# Substitutions in an antibody Fv directed at an archaeal protein adenylyltransferase

The target was an archaeal protein adenylyltransferase.

Target sequence: MTTQKEIIRTLRRTLPHLMATYGVKRMGLFGSFAKGTSREDSDVDILVEFKKPVGFEFIELAEYIEELLGRRVDILTSEGIKSIRFKEVASDIERSMIYV

Starting Fv, with heavy (HC) and light (LC) chains each numbered sequentially: VH: QVQLQESGPGLVKPSETLSLTCTVSGGFFFTSRIQWGWIRQPPGKGLEWIGSIYGGGATSYNPSLKSRVTISVDTSKNQFSLKMNSMTAADTAVYYCARIERLRDPNSSPRFVIVFEYWGQGTLVTVSS VL: QSALTQPPSVSGAPGQRVAISCTGSSANIGAGNSVHWYQQLPRTAPKLLIYGNSNRPSGVPDRFSGSQSGTSASLVITGLQPEDEADYFCQSSGSNRYSAVFGTGTKVTVL

Folding the sequences together gives this model.
Amino acid sequence: MTTQKEIIRTLRRTLPHLMATYGVKRMGLFGSFAKGTSREDSDVDILVEFKKPVGFEFIELAEYIEELLGRRVDILTSEGIKSIRFKEVASDIERSMIYV
Amino acid sequence: QVQLQESGPGLVKPSETLSLTCTVSGGFFFTSRIQWGWIRQPPGKGLEWIGSIYGGGATSYNPSLKSRVTISVDTSKNQFSLKMNSMTAADTAVYYCARIERLRDPNSSPRFVIVFEYWGQGTLVTVSS
Amino acid sequence: QSALTQPPSVSGAPGQRVAISCTGSSANIGAGNSVHWYQQLPRTAPKLLIYGNSNRPSGVPDRFSGSQSGTSASLVITGLQPEDEADYFCQSSGSNRYSAVFGTGTKVTVL
């Protein structure tokens, strides 16, 4: 069973490549894996801040990380957080964040 | 629950620009799993994909329409829009907006597929003088 | 990008089996691009019926099934019901994975 520690370790090891290839500036884990409430069918929720606006690299990054972790991944950007209308949801994401 | 609603004029004169807006209720996100698109259907005919907008603002357009189509987003209003220039009678159709899902298919190449899972109810646009 | 080819119509009596073909080329379906299917009831928006050639979303009855072989895909409806009278469209990727092409559509008539 994939654990929070394994996810963080893998992302940290891979971060230099993600920065170089996909323009990642900063990355964090949130959601059920960050809170310790994950189940076998839980997605890995990742916030990504990019150095500059991205195109299809956003989708390609998600697919790369999914292959790396063997698990479904959903990536939210800094702009995606700004579009969340309920600020309690956005605040909960920020509070649960584990930076890589 | 996600709901999509198209809005805009039902009648457009030839050579003018169509402008449609899709309003999304139940959350409007740019995530790696969720993208947004436009599809049209001429009366009594089939479906034609117009274009899609992806996270980060990247767009993909039907090559036959690309020269006259622009899709844009306004996240502050939970809306995305279609502009189509130089309308003709052949552009008369029901226009749908849709939420696009990236789904895993371990048995295909590419491994992930893109499907139109949630659709608006559609709006008829007639091009007539 | 050319549409995927479907028969214009098929018909069957209640309880019968009907099949709808979706024909592409060696460059799309024949290269392994998946086919998805949509049902469009009269005066409604299309609804996802089958994705990835054969996967049924939750809520889709098991009398609907999909398959792919060679350059073609097929949707089969067994135990045909009056409410299955609708238009059916296949869809696959277009010139790249970020684009889409729909089939020409098939009207199913229940006799």

All structures and outcomes described here were computed, and remain plausible predictions untested by experiment.

## 1. HC A58->Q and LC Y98->R

Combining HC A58->Q with LC Y98->R gave a far poorer predicted binder than the starting design. HC A58 had rested against target G55 and F56, and LC Y98 against target F56 and I59. The variant could not be placed reliably, so its contacts were unknown. Long polar side chains probably suited this hydrophobic patch badly, although neither substitution was tested alone.

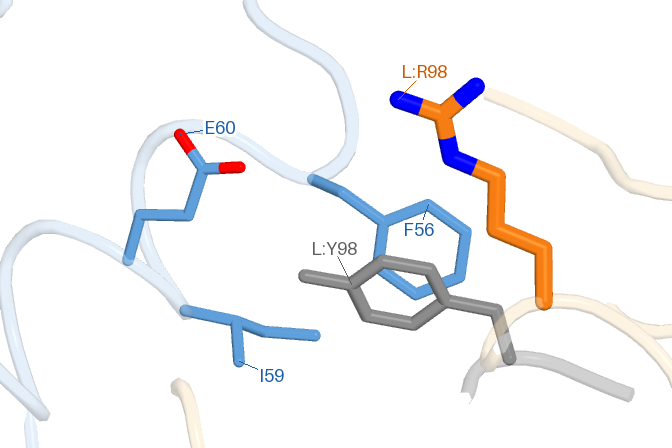
LC Y98->R beside target F56, I59 and E60, with the old side chain gray, the new one orange and target residues blue. Only one of the repeated predictions is pictured each time, with dashes for its possible hydrogen bonds; the text counts only contacts that most of the models share.

## 2. HC I100->L and HC F112->Y

HC I100->L and HC F112->Y, both in CDR-H3, were together expected to enhance affinity. HC position 100 made no persistent target contact with either residue. HC F112 had lain against target E63 and E66; tyrosine kept these contacts and added hydrogen bonds to E66 and E67. A hydroxyl plausibly suited this acidic helix, although the leucine may also have contributed. HC Y54 lost contact with target I59, and HC N78 with target R85. The variant became the parent sequence.

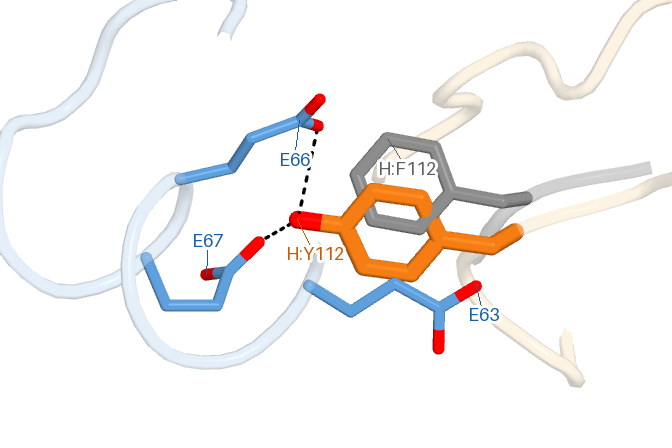
HC F112->Y beside target E63, E66 and E67.

## 3. LC Y98->V

LC Y98->V, in CDR-L3, was expected to reduce affinity sharply. Tyrosine had spanned target F56 and I59, whereas valine reached only F56. Although LC R97 gained a contact with target F56, HC F29, Y54 and A58 lost theirs with target I84, F56 and G55, respectively. The large ring therefore seemed to help seat both chains.

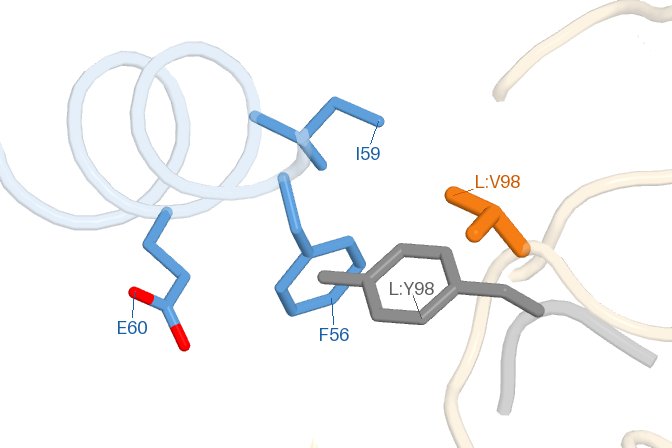
LC Y98->V with target F56, I59 and E60.

## 4. HC Y112->E and LC Y98->N

With HC Y112->E and LC Y98->N, the Fv was a much poorer predicted binder. No dependable arrangement of the complex emerged. Judging from the parent sequence, glutamate would have faced repulsion from target E63, E66 and E67, while asparagine would have covered little of target F56 and I59.

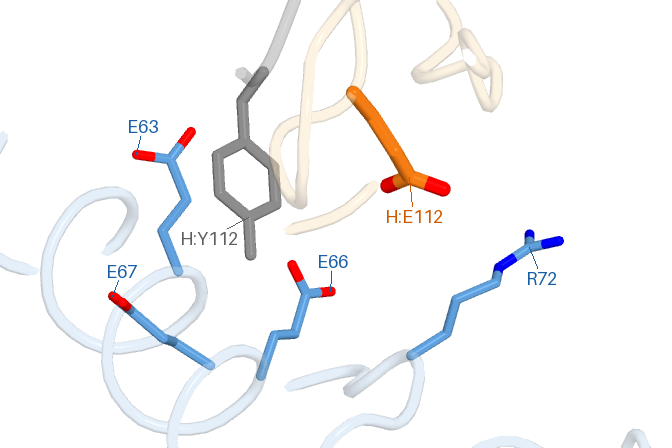
HC Y112->E near target E63, E66, E67 and R72.

## 5. LC N96->S

LC N96->S left predicted affinity essentially unchanged. Neither side chain at this CDR-L3 position engaged the target consistently, which probably explained the tolerance. The parent sequence was retained.

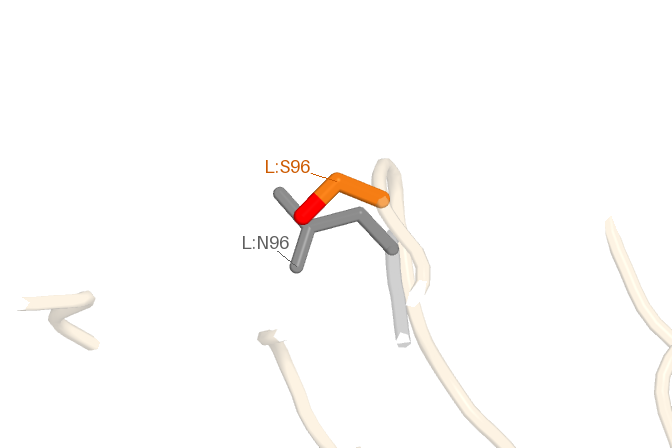
LC N96->S, with no target residue near enough to be drawn.

## 6. HC W36->L

HC W36->L, in CDR-H1, produced a better predicted binder. Neither residue made lasting contact with the target, so the effect appeared indirect. HC Y54 regained target I59, HC R102 also reached I59, and LC Y98 formed a hydrogen bond to target E60. The smaller side chain may have let the loops settle differently. This variant became the parent sequence.

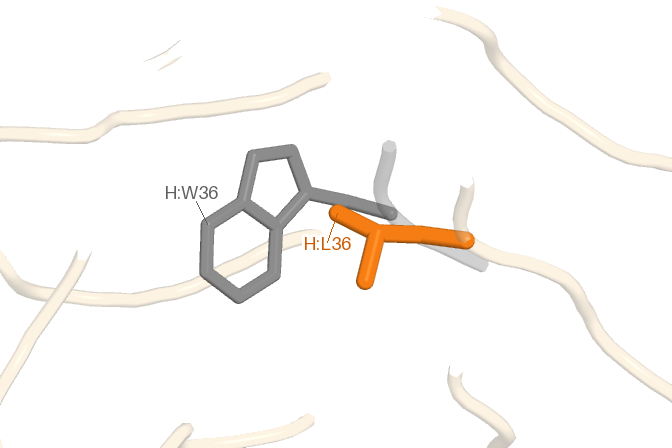
HC W36->L, with no target residue within drawing range.

## 7. HC S32->K and HC R33->H

A large reduction in affinity was expected from HC S32->K with HC R33->H, both in CDR-H1. Serine had fitted against target F58 and I75 and hydrogen-bonded to the I75 backbone; lysine held no stable contact, perhaps because it was too long. Histidine met target F58 but gave up arginine's salt bridge to target D43 and contact with D74. HC F29, T31 and R102 also lost contacts, suggesting a wider disturbance.

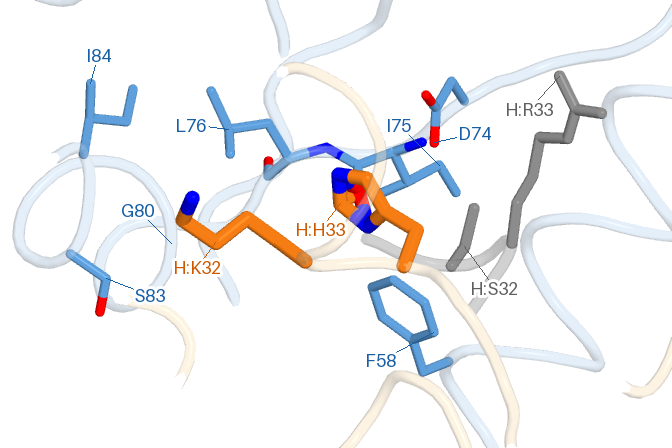
HC S32->K and HC R33->H among target F58, D74, I75, L76, G80, S83 and I84.

## 8. HC G56->E and LC Y98->H

HC G56->E and LC Y98->H yielded a markedly poorer predicted binder. In CDR-H2, glycine had only grazed target F58, whereas glutamate lay against it and hydrogen-bonded to target T77. Histidine still met target F56 and I59 but lacked tyrosine's bond to target E60. The smaller ring, the missing bond or an added negative charge facing an acidic target could have outweighed the new contacts.

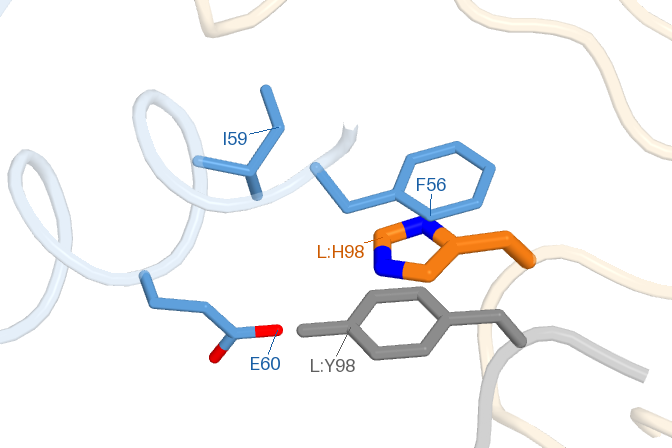
LC Y98->H beside target F56, I59 and E60.

## 9. HC S32->A and HC Y112->F

HC S32->A with HC Y112->F was expected to reduce affinity. Each removed a hydroxyl. Alanine still touched target F58 but lost the contact and hydrogen bonds with I75, while phenylalanine stayed on the acidic helix without bonding to target E66 or E67. Hydrogen bonding apparently mattered at one or both sites.

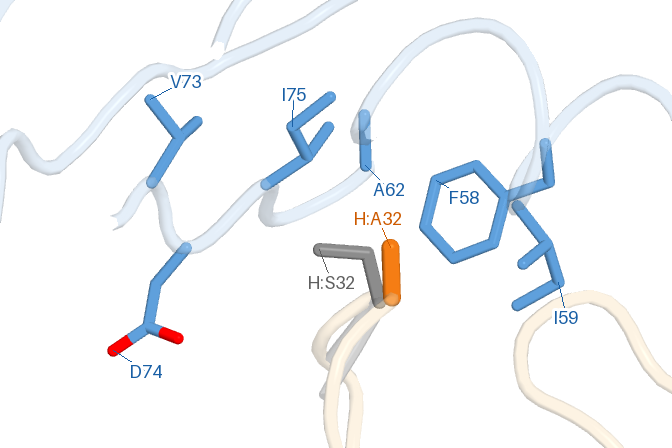
HC S32->A with target F58, I59, A62, V73, D74 and I75.

## 10. HC T31->F and LC Y98->F

Predicted affinity fell steeply with HC T31->F and LC Y98->F. In CDR-H1, threonine had touched target D74 and L76 and hydrogen-bonded to D74; phenylalanine kept only L76. LC F98 preserved the contacts with target F56 and I59 but could not bond to E60, and HC F29 parted from target I84. Both substitutions deprived a carboxylate of a partner, a likely source of the penalty.

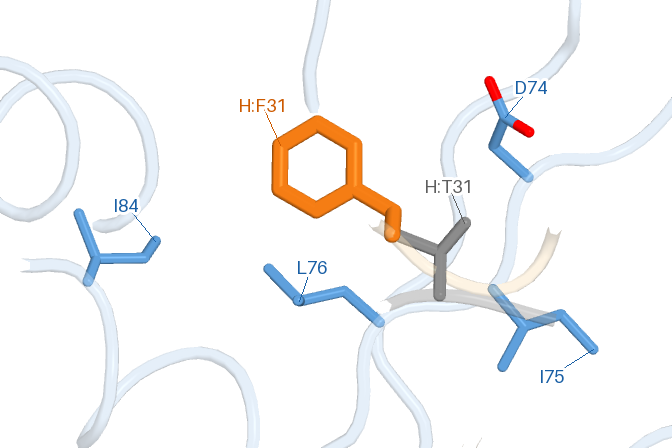
HC T31->F near target D74, I75, L76 and I84.

## 11. HC Y54->F and HC Y112->N

The pair HC Y54->F and HC Y112->N gave a comparable predicted binder and was not carried forward. In CDR-H2, phenylalanine covered target F56 and I59 as tyrosine had, suggesting that this hydroxyl was dispensable. Asparagine replaced the contacts of HC Y112 with a hydrogen bond to target E63. That bond, and a new salt bridge between LC R97 and target E60, may have compensated.

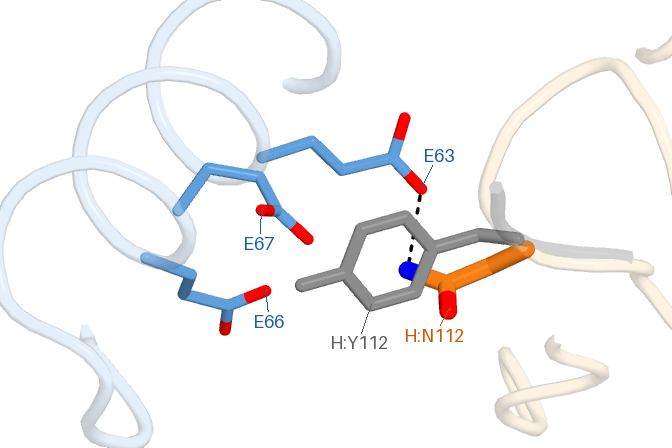
HC Y112->N facing target E63, E66 and E67.

## 12. HC T59->N and HC R111->I

Little change in affinity was expected from HC T59->N and HC R111->I. Before and after, these positions merely brushed target F56 and E67, respectively, consistent with peripheral roles. The salt bridge from HC R33 to target D43 disappeared without evident cost. The parent sequence stood.

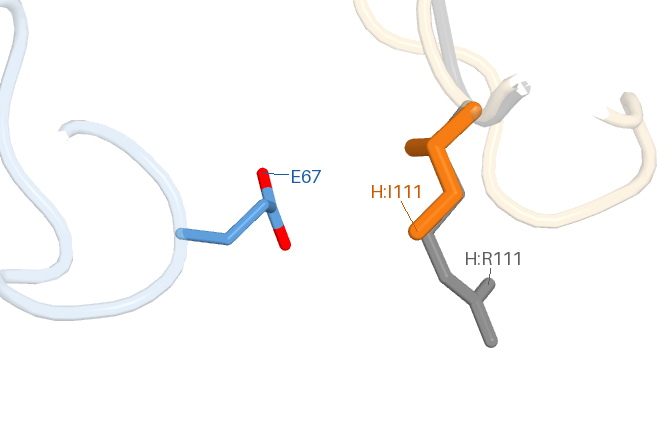
HC R111->I near target E67.

## 13. HC S32->T and LC R97->L

HC S32->T and LC R97->L made the Fv a far poorer predicted binder. Threonine kept serine's interactions and added a hydrogen bond to target D74. Leucine, however, abandoned the salt bridge to target E63, and HC Y112 lost its bonds to target E66 and E67. A loosened hold on the acidic helix was a plausible cause, although crowding by threonine could not be excluded.

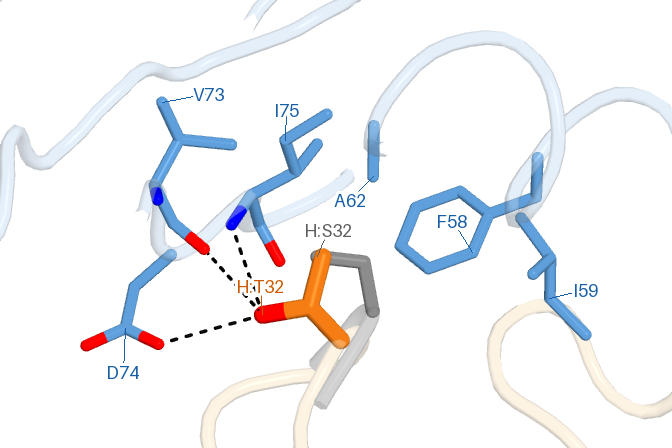
HC S32->T among target F58, I59, A62, V73, D74 and I75.

## 14. HC S32->G and HC R104->N

Together, HC S32->G and HC R104->N were expected to reduce affinity greatly. Glycine retained only the main-chain hydrogen bond with target I75, and asparagine in CDR-H3 lost arginine's salt bridge to target E67. Bonds from HC T31 to target D74 and HC Y112 to target E66 also vanished. Greater loop flexibility and the lost charge may both have contributed.

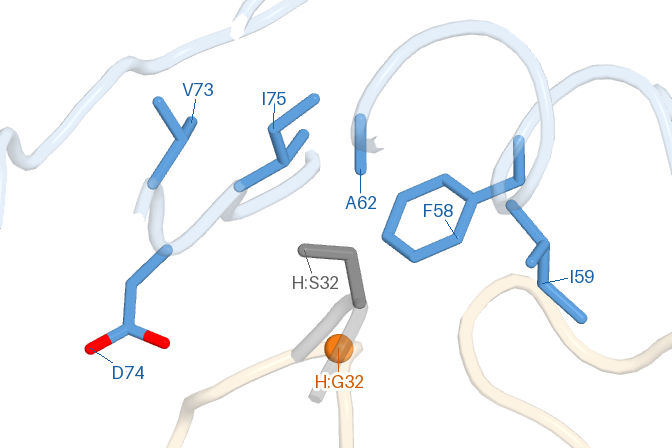
HC S32->G beside target F58, I59, A62, V73, D74 and I75.

## 15. HC Y54->S

HC Y54->S resulted in a poorer predicted binder. Serine still reached target I59 but no longer F56, and HC R102 slipped away from target I59. Alongside the tolerated phenylalanine of trial 11, this implied that the ring was the useful part of HC Y54.

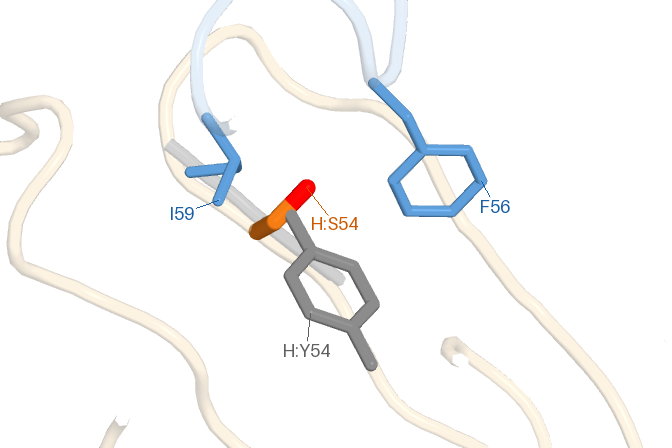
HC Y54->S with target F56 and I59.

## The resulting design and the target's preferences

The best design came from trial 6 and carried HC W36->L, HC I100->L and HC F112->Y. It was a far better predicted binder than the starting Fv, and its interface was modelled with confidence.

Final sequence: VH: QVQLQESGPGLVKPSETLSLTCTVSGGFFFTSRIQLGWIRQPPGKGLEWIGSIYGGGATSYNPSLKSRVTISVDTSKNQFSLKMNSMTAADTAVYYCARLERLRDPNSSPRYVIVFEYWGQGTLVTVSS VL: QSALTQPPSVSGAPGQRVAISCTGSSANIGAGNSVHWYQQLPRTAPKLLIYGNSNRPSGVPDRFSGSQSGTSASLVITGLQPEDEADYFCQSSGSNRYSAVFGTGTKVTVL

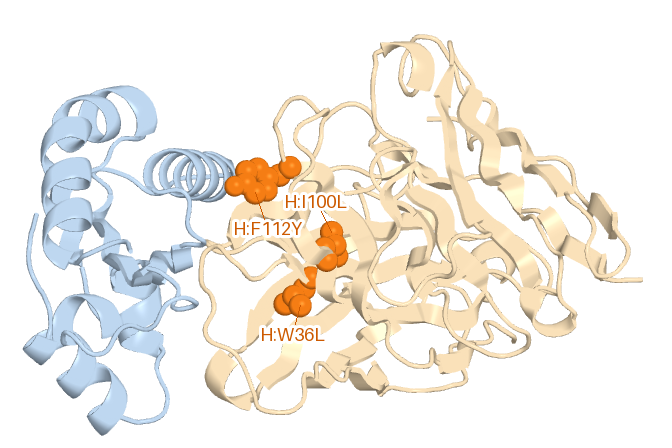
The final complex, with the target pale blue, the binder pale orange and side chains differing from the start as orange spheres.

The predictions favored aromatic rings over target F56 and I59: tyrosine or phenylalanine at HC 54, and tyrosine at LC 98, where it also bonded to target E60. Along target E63, E66 and E67, they favored positive charges and hydrogen-bond donors, supplied by LC R97 and HC R102, R104 and Y112. At the target strand bearing D74 and I75, they favored the small hydroxyl-bearing HC T31 and S32. Away from direct contact, leucine was preferred to tryptophan at HC 36.

The clearest changes to avoid were small replacements for the rings at LC 98 and HC 54. Paired substitutions, which were harder to attribute, also argued against bulk at HC 31 or 32, an acid at HC 112, and removal of the arginines at LC 97 and HC 104.